A minibinder against a Desulfovibrionaceae phosphoesterase

Target phosphoesterase: MKIALLSDTHVFDVSPWFEAVYERFLASADVLVHCGDMCSFPVWSYLCQHPQFHAVAGNCDDGLLTAELDTRVSFRFDTLTVGVVHGYGYKSIPKLSANLAEAFGPDYDLICFGHTHKPEWERYGRTWVANPGSMREGSYDPTLAYVHLESDGLRYECIHLPATRDAVLAS

Starting binder: MDAYDEAFEKYSIEELRHFLEYAERQAEAQERRGYSRSGMSKERYERFLLLIRRLRRALERKEAREQ

Backbone model:
Amino acid sequence: MKIALLSDTHVFDVSPWFEAVYERFLASADVLVHCGDMCSFPVWSYLCQHPQFHAVAGNCDDGLLTAELDTRVSFRFDTLTVGVVHGYGYKSIPKLSANLAEAFGPDYDLICFGHTHKPEWERYGRTWVANPGSMREGSYDPTLAYVHLESDGLRYECIHLPATRDAVLAS
Amino acid sequence: MDAYDEAFEKYSIEELRHFLEYAERQAEAQERRGYSRSGMSKERYERFLLLIRRLRRALERKEAREQ
Repeated sequence: MKIALLSDTHVFDVSPWFEAVYERFLASADVLVHCGDMCSFPVWSYLCQHPQFHAVAGNCDDGLLTAELDTRVSFRFDTLTVGVVHGYGYKSIPKLSANLAEAFGPDYDLICFGHTHKPEWERYGRTWVANPGSMREGSYDPTLAYVHLESDGLRYECIHLPATRDAVLAS
Repeated sequence: MDAYDEAFEKYSIEELRHFLEYAERQAEAQERRGYSRSGMSKERYERFLLLIRRLRRALERKEAREQ
């Protein structure tokens, strides 16, 4: 079982590249999570096709997206409690992931966040905190992440995306 | 006026048409899938159709007002 995480996509439209990423990497995940700063109604409406899609509003989200999205969501993934938040408005000192773990509390097994555009996998007590980085088309290093539920715990995998539709489909 | 109506007032006619086109395309794709377990949940799809109706109404009102 796996969760696919993406965040900070910052594009107005669903491109052929974005569709290829969805088909190759996101469609087959058991749960799909967008950690905020989607900034696009078309992208949101496209991702809604996933049967287990969760998303939160980030600091760039406005209008329809803030009407549709909460700033924080929680759900169950098998026996695990998962929280999602963008990260905007939380203290970044000493470390944002640590502050998120404290804010959510130890009842959470996994917290997914965005905002920093940096892939991250950290543990605070029993809680893992994950950031998929930014899946922004055309950026230097667009990424997404998987969190795998394995028999001995959670495993994080960062996926670095090729720049072209054809390369995405071939990967 | 609720949060959706307030949000719609901020968008241009062109933006609302664009949003409506995308939302309708997703609804058509979902209908081709049927209500099998490979697409939107029934509850999400019903909310999505309601959103399309709100978009269409907002676009019609804005066109009538700005024409």

The site has a hydrophobic centre, formed by target Phe41, Pro42, Trp44 and Leu64. Around it lie the acidic Asp13 and Glu68, the polar Ser45 and Gln49, and a loop spanning His50 to Gln52. The binder has 67 residues and three helices.

All structures and changes in binding here are computed, not measured. Each candidate mutates the baseline, the best binder so far, and its mutations carry forward only if it becomes the new baseline.

1. The combination p.Tyr22Arg, p.Gln26Tyr, p.Met40Gly and p.Arg54Lys gives a large predicted loss. In the baseline, helix 2 rests Tyr22 on target Val14 and Pro42, and Gln26 on target Ser45 and Tyr46. In helix 3, Met40 meets target Cys48 and Gln49, while Arg54 has no regular partner. The candidate cannot be placed reliably, so the cause stays open.

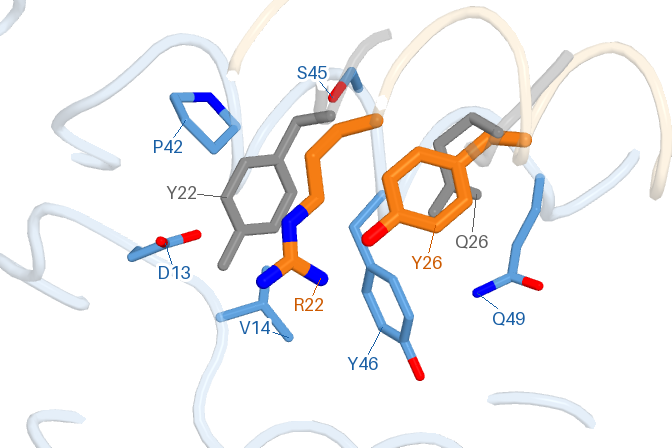
Binder p.Tyr22Arg and p.Gln26Tyr near target Val14, Pro42, Ser45 and Tyr46, with old side chains gray, new ones orange and target residues blue. Only one of the repeated predictions is pictured each time, with dashes for its possible hydrogen bonds; some don't hold up in repeat predictions, and the text doesn't count them.

2. Together, p.Ala3Lys, p.Tyr35Phe and p.Phe48Met are predicted to be advantageous, and set a new baseline. Ala3 in helix 1 only grazes target Ala67, whereas the longer lysine lies against it and hydrogen-bonds to its backbone. In helix 3, flexible Met48 keeps the contact with target Trp44 and exchanges Ser45 for Cys48. Either change may help; loop position 35 still lacks a consistent contact.

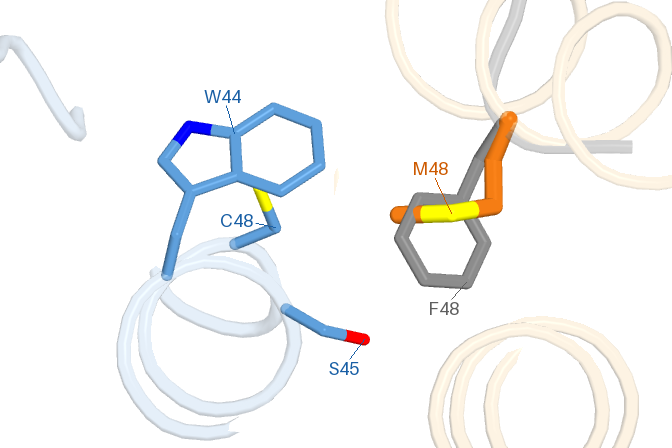
Binder p.Phe48Met beside target Trp44, Ser45 and Cys48.

3. With p.His18Phe and p.Met40Glu, the candidate is expected to be a much weaker binder. Position 18 in helix 2 trades a hydrogen bond to target Asp13 for packing against Phe12 and Pro42. Position 40 leaves target Cys48 and hydrogen-bonds to Gln52. Depriving the aspartate of a polar partner is a plausible cost.

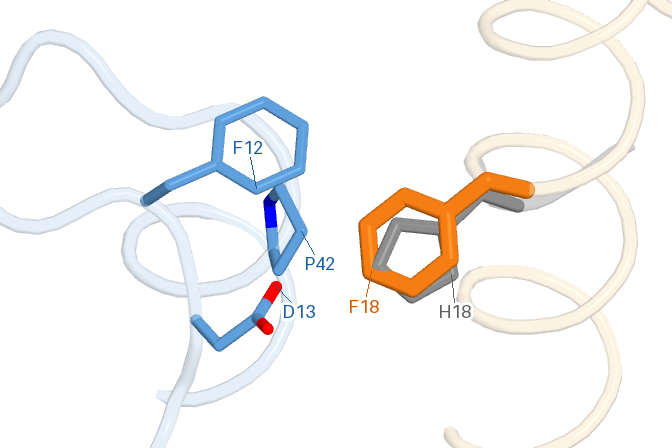
Binder p.His18Phe with target Phe12, Asp13 and Pro42.

4. The set p.Ala7Ile, p.Tyr11Glu, p.Tyr22Leu and p.Leu55Val is predicted to be severely damaging. Baseline Ala7 (helix 1) and Tyr11 (the following loop) cover target Gly63 and Leu64, where added bulk or charge may fit poorly. Tyr22 also loses its ring, and marginal Leu55 in helix 3 shrinks. No dependable complex emerges to distinguish these effects.

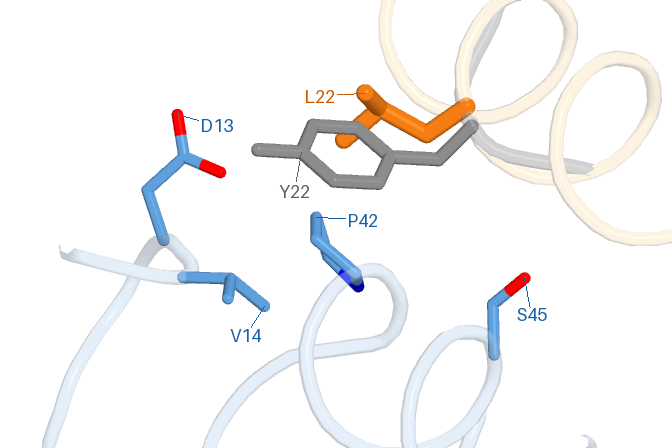
Binder p.Tyr22Leu near target Asp13, Val14, Pro42 and Ser45.

5. Pairing p.Ala29Val with p.Met40Glu brings a predicted gain, and both enter the baseline. Val29 in helix 2 now brushes target Gln49, and Glu40 again swaps target Cys48 for a hydrogen bond to Gln52. Binder Gln30, Arg33 and Phe35 pick up contacts nearby. Since Glu40 is acceptable here, p.His18Phe becomes the likelier problem in candidate 3.

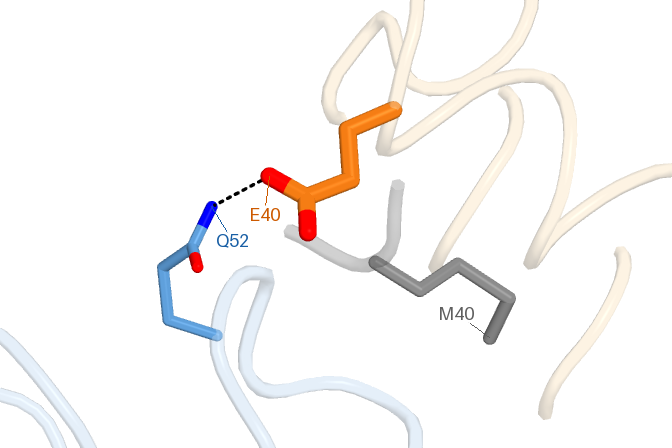
Binder p.Met40Glu beside target Gln52, with the old binder superimposed on the new placement.

6. A large predicted loss follows p.Tyr4Met, p.Ala23Lys, p.Gln26Leu and p.Arg44Phe. The new side chains cannot reproduce the hydrogen bonds from Tyr4 (helix 1) to target Glu68, or from Arg44 (helix 3) to the target backbone at Pro51 and Phe53. Lys23 also puts charge where helix 2 meets target Phe41. These are inferences, as the candidate's position is unresolved.

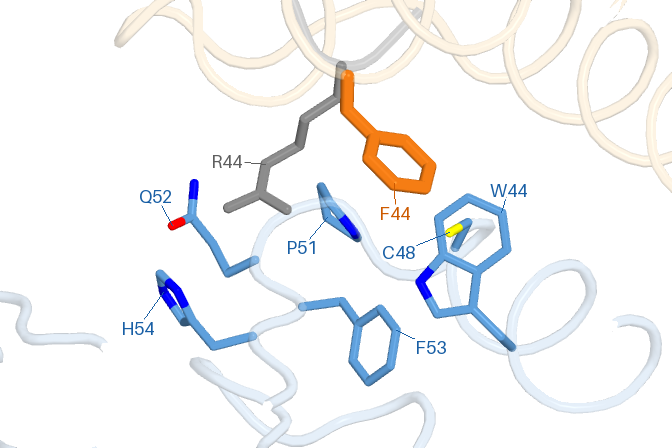
Binder p.Arg44Phe, overlaid on the baseline placement, near target Cys48, Pro51 and Phe53.

7. Introducing p.Gln26Tyr and p.Arg33Tyr is predicted to destabilize the complex greatly. In baseline helix 2, Gln26 lies against target Ser45 and Tyr46, and Arg33 hydrogen-bonds to target Gln49. As with candidate 1, no trustworthy arrangement is found, suggesting that their shared ring at 26 is too bulky.

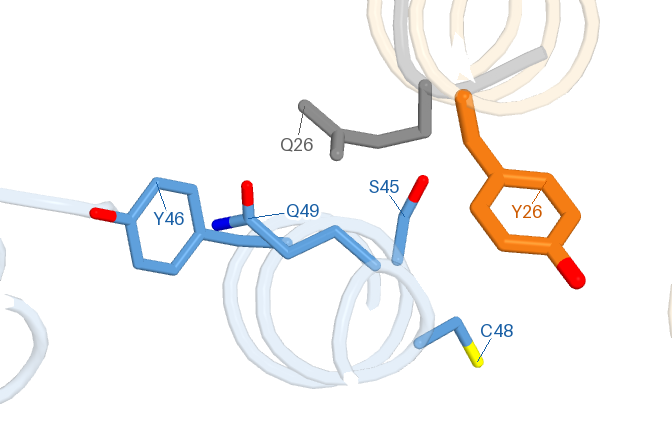
Binder p.Gln26Tyr facing target Ser45, Tyr46, Cys48 and Gln49.

8. The mutations p.Ala7Asp, p.Gln26Tyr, p.Arg33Asn and p.Glu40Gly are predicted to be highly damaging. The new contacts are uncertain. Tyr26 is again suspect, but the candidate also replaces the hydrogen-bond partners of target Gln49 and Gln52, and puts an acid at a position facing target Leu64.

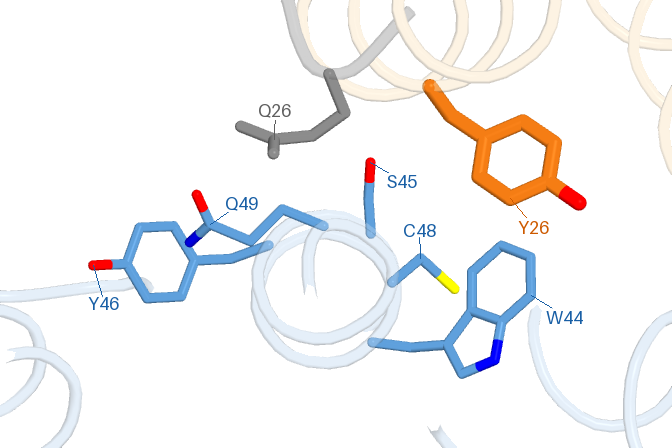
Binder p.Gln26Tyr among target Trp44, Ser45, Tyr46 and Gln49.

9. Combining p.Lys3Glu and p.Val29Gln yields a large predicted loss. Glu3 still touches target Ala67 but loses the backbone hydrogen bond, as expected of a carboxylate, which cannot donate one. Gln29 finds no lasting partner, and contacts from binder Gln30 to target Cys48 and binder Phe35 to target Pro51 disappear. Either mutation could be responsible.

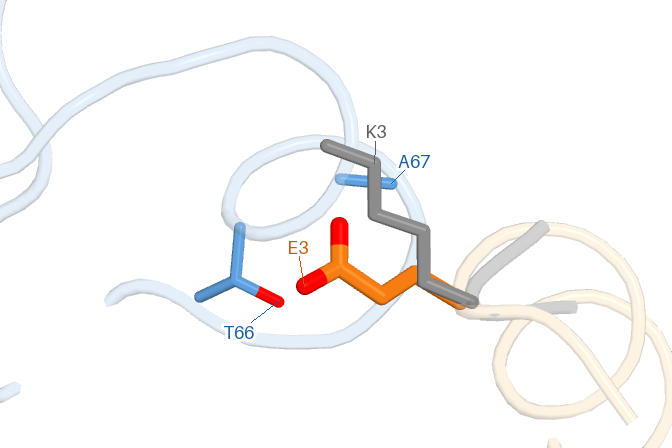
Binder p.Lys3Glu beside target Thr66 and Ala67.

10. A much weaker binder is expected from p.Tyr4Asp, p.Phe8Leu, p.Phe19Asn and p.Tyr22Gln. Every mutation removes an aromatic ring, including Phe8 (helix 1) on target Leu64 and Phe19 (helix 2) on target Phe41, Pro42 and Leu64. Reduced hydrophobic burial is a likely reason, though the candidate's own interface cannot be modelled convincingly.

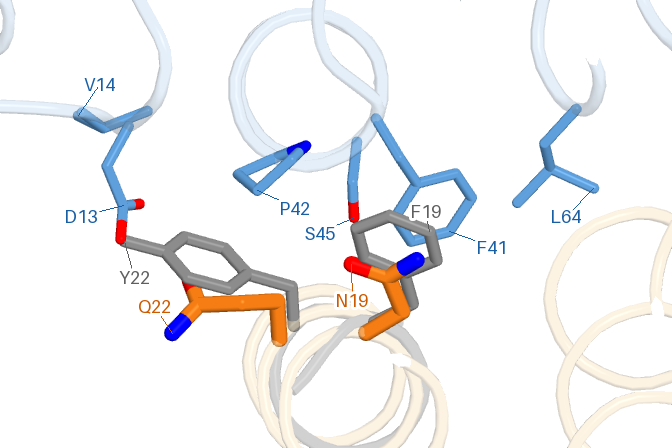
Binder p.Tyr22Gln and p.Phe19Asn with target Val14, Phe41, Pro42 and Leu64.

11. Making p.Lys3Trp, p.Tyr22Phe and p.Leu51Lys is predicted to destabilize the complex sharply. Trp3 spreads onto target Gly63 and Leu64 but forfeits the Ala67 hydrogen bond, while Phe22 stays on target Val14 and Pro42. In helix 3, Lys51 adds a salt bridge to target Glu68, and binder Tyr4 loses its hold there. Lys51 also occupies leucine's place against target Phe41 and Trp44, where burying charge may cost more than the new contacts repay.

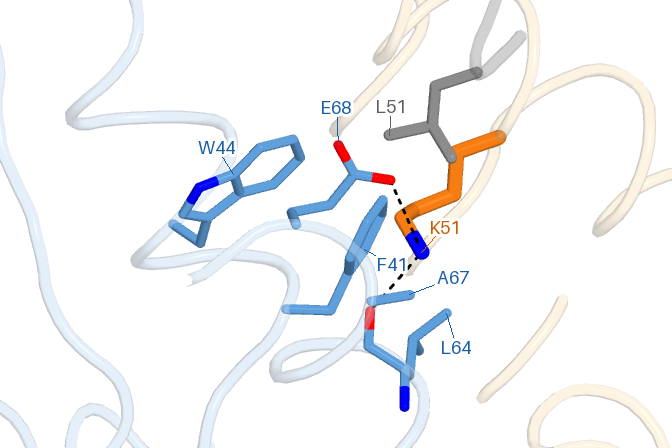
Binder p.Leu51Lys among target Phe41, Trp44, Leu64 and Glu68.

12. For p.Ala7Ser, p.Ala23Ile and p.Leu51Phe, the predicted loss is large. Baseline Ala23 and Leu51 both meet target Phe41, so enlarging them may overcrowd it, while Ser7 brings polarity toward target Leu64. No reliable structure is available to confirm either idea.

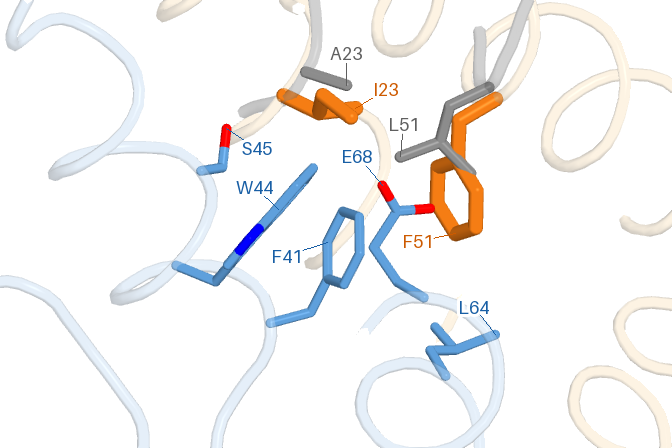
Binder p.Leu51Phe and p.Ala23Ile around target Phe41 and Trp44.

13. The trio p.Gln30Met, p.Phe35Arg and p.Leu51Tyr is predicted to be very damaging. It removes the hydrogen bond from Gln30 (helix 2) to the target Cys48 backbone, and the Phe35 ring from target Gln49 and Pro51. The new geometry is undetermined, but an aromatic residue at 51 is again a suspect.

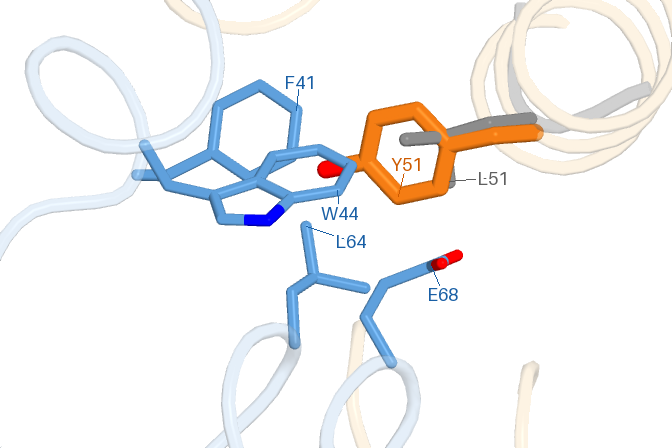
Binder p.Leu51Tyr, overlaid on the baseline placement, near target Phe41, Trp44 and Leu64.

14. Applying p.Lys3Glu, p.Gln26Asn, p.Arg33Lys and p.Arg44Met produces a large predicted loss. Asn26 gains hydrogen bonds to the target backbone at Ser45 and Gln49. However, Glu3 and Met44 lose theirs to the backbone, Lys33 only skims target Gln49, and binder Ala23 leaves target Phe41. These losses may outweigh the new bonds.

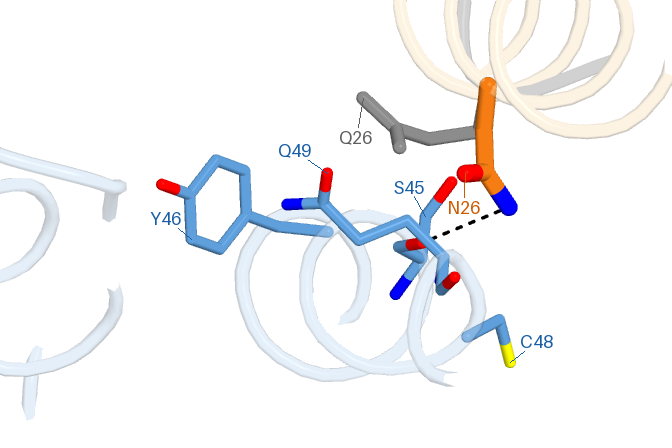
Binder p.Gln26Asn with target Ser45, Tyr46, Cys48 and Gln49.

15. Together, p.Gln26Ala and p.Arg33Lys are predicted to stabilize the complex, and become part of the baseline. Ala26 keeps target Ser45 but releases Tyr46, and Lys33 lies against target Gln49 without arginine's hydrogen bond. Binder Arg44 gains bonds to the target backbone at Cys48 and His50. Perhaps a smaller residue at 26 lets the helices settle better.

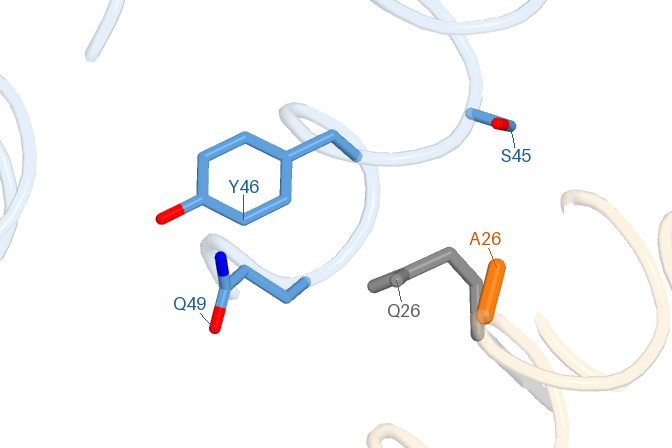
Binder p.Gln26Ala facing target Ser45, Tyr46 and Gln49.

16. The candidate bearing p.Tyr4Asn, p.Tyr22Phe, p.Glu40Asn and p.Leu51Tyr is expected to be a far weaker binder. It alters the hydrogen-bond partners of target Glu68, Asp13 and Gln52. Like the earlier candidates with a ring at 51, it has no credible placement, consistent with crowding at target Phe41 and Trp44.

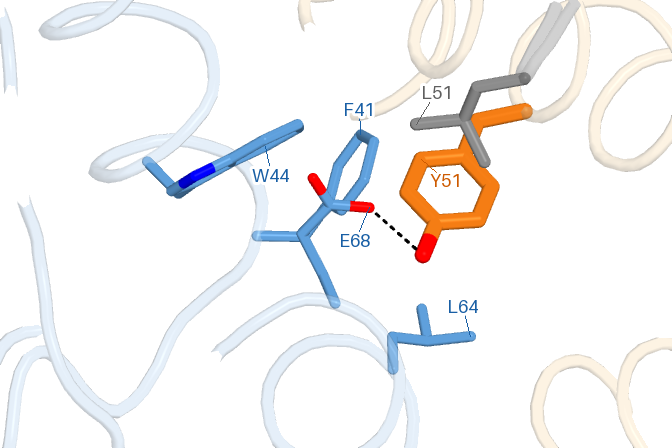
Binder p.Leu51Tyr beside target Phe41, Trp44, Leu64 and Glu68.

17. The set p.Tyr22Arg, p.Glu28Ala, p.Gln30Met and p.Ser41Thr gives a predicted gain and is kept. Arg22 turns a hydrogen bond with target Asp13 into a salt bridge, retaining Pro42 but releasing Val14. Thr41 in helix 3, with its extra methyl group, firms up a faint contact with target Pro51. In helix 2, positions 28 and 30 still offer little or no contact. Charge pairing plausibly helps, which suggests that Arg22 alone does not explain candidate 1.

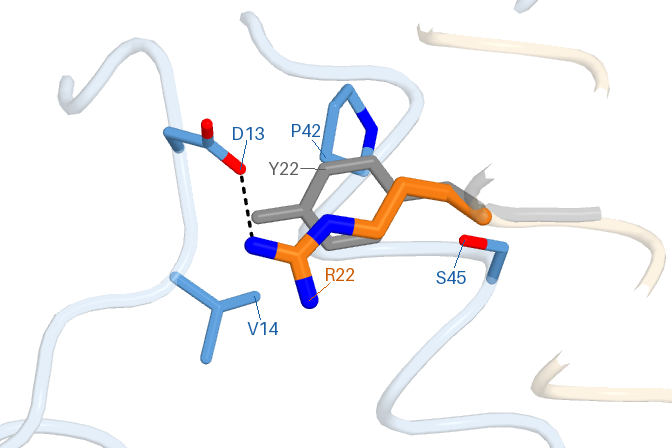
Binder p.Tyr22Arg near target Asp13, Val14, Pro42 and Ser45.

Candidate 17 is the best overall, with a large predicted gain over the start and a confidently modelled interface.

Its sequence: MDKYDEAFEKYSIEELRHFLERAERAAAVMERKGFSRSGETKERYERMLLLIRRLRRALERKEAREQ

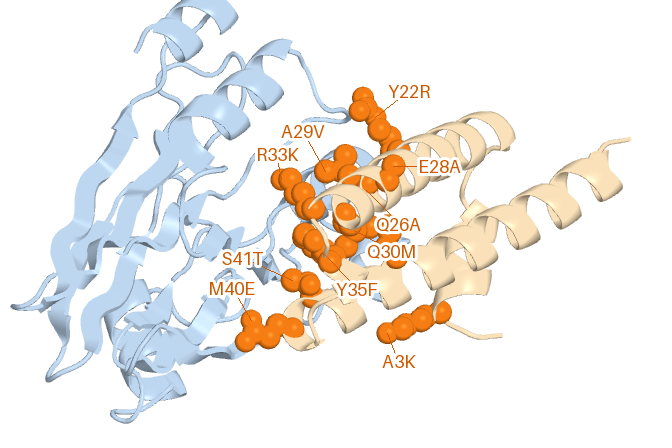
The whole final complex, with the target pale blue, the binder pale orange and side chains differing from the start as orange spheres.

Because mutations always come in groups, preferences at single positions are inferences. Over the target's hydrophobic centre, the predictions favor nonpolar binder residues of fitting size: aromatic Phe8 and Phe19, small Ala7 and Ala23, and aliphatic Met48 and Leu51. Beside them, small Ala26 suits target Ser45.

Around the rim, they favor matched polar partners. Binder His18 and Arg22 engage target Asp13, binder Tyr4 and Arg47 engage target Glu68, and binder Lys33 and Glu40 reach target Gln49 and Gln52. Binder Lys3, Tyr11 and Arg44 hydrogen-bond to the target backbone, while binder Phe35 and Thr41 cover target Pro51.

The predictions argue against a ring or lysine at binder position 51, tyrosine at 26, glutamate at 3, phenylalanine at 18, a nonpolar replacement for Arg44, and wholesale removal of the interface aromatics.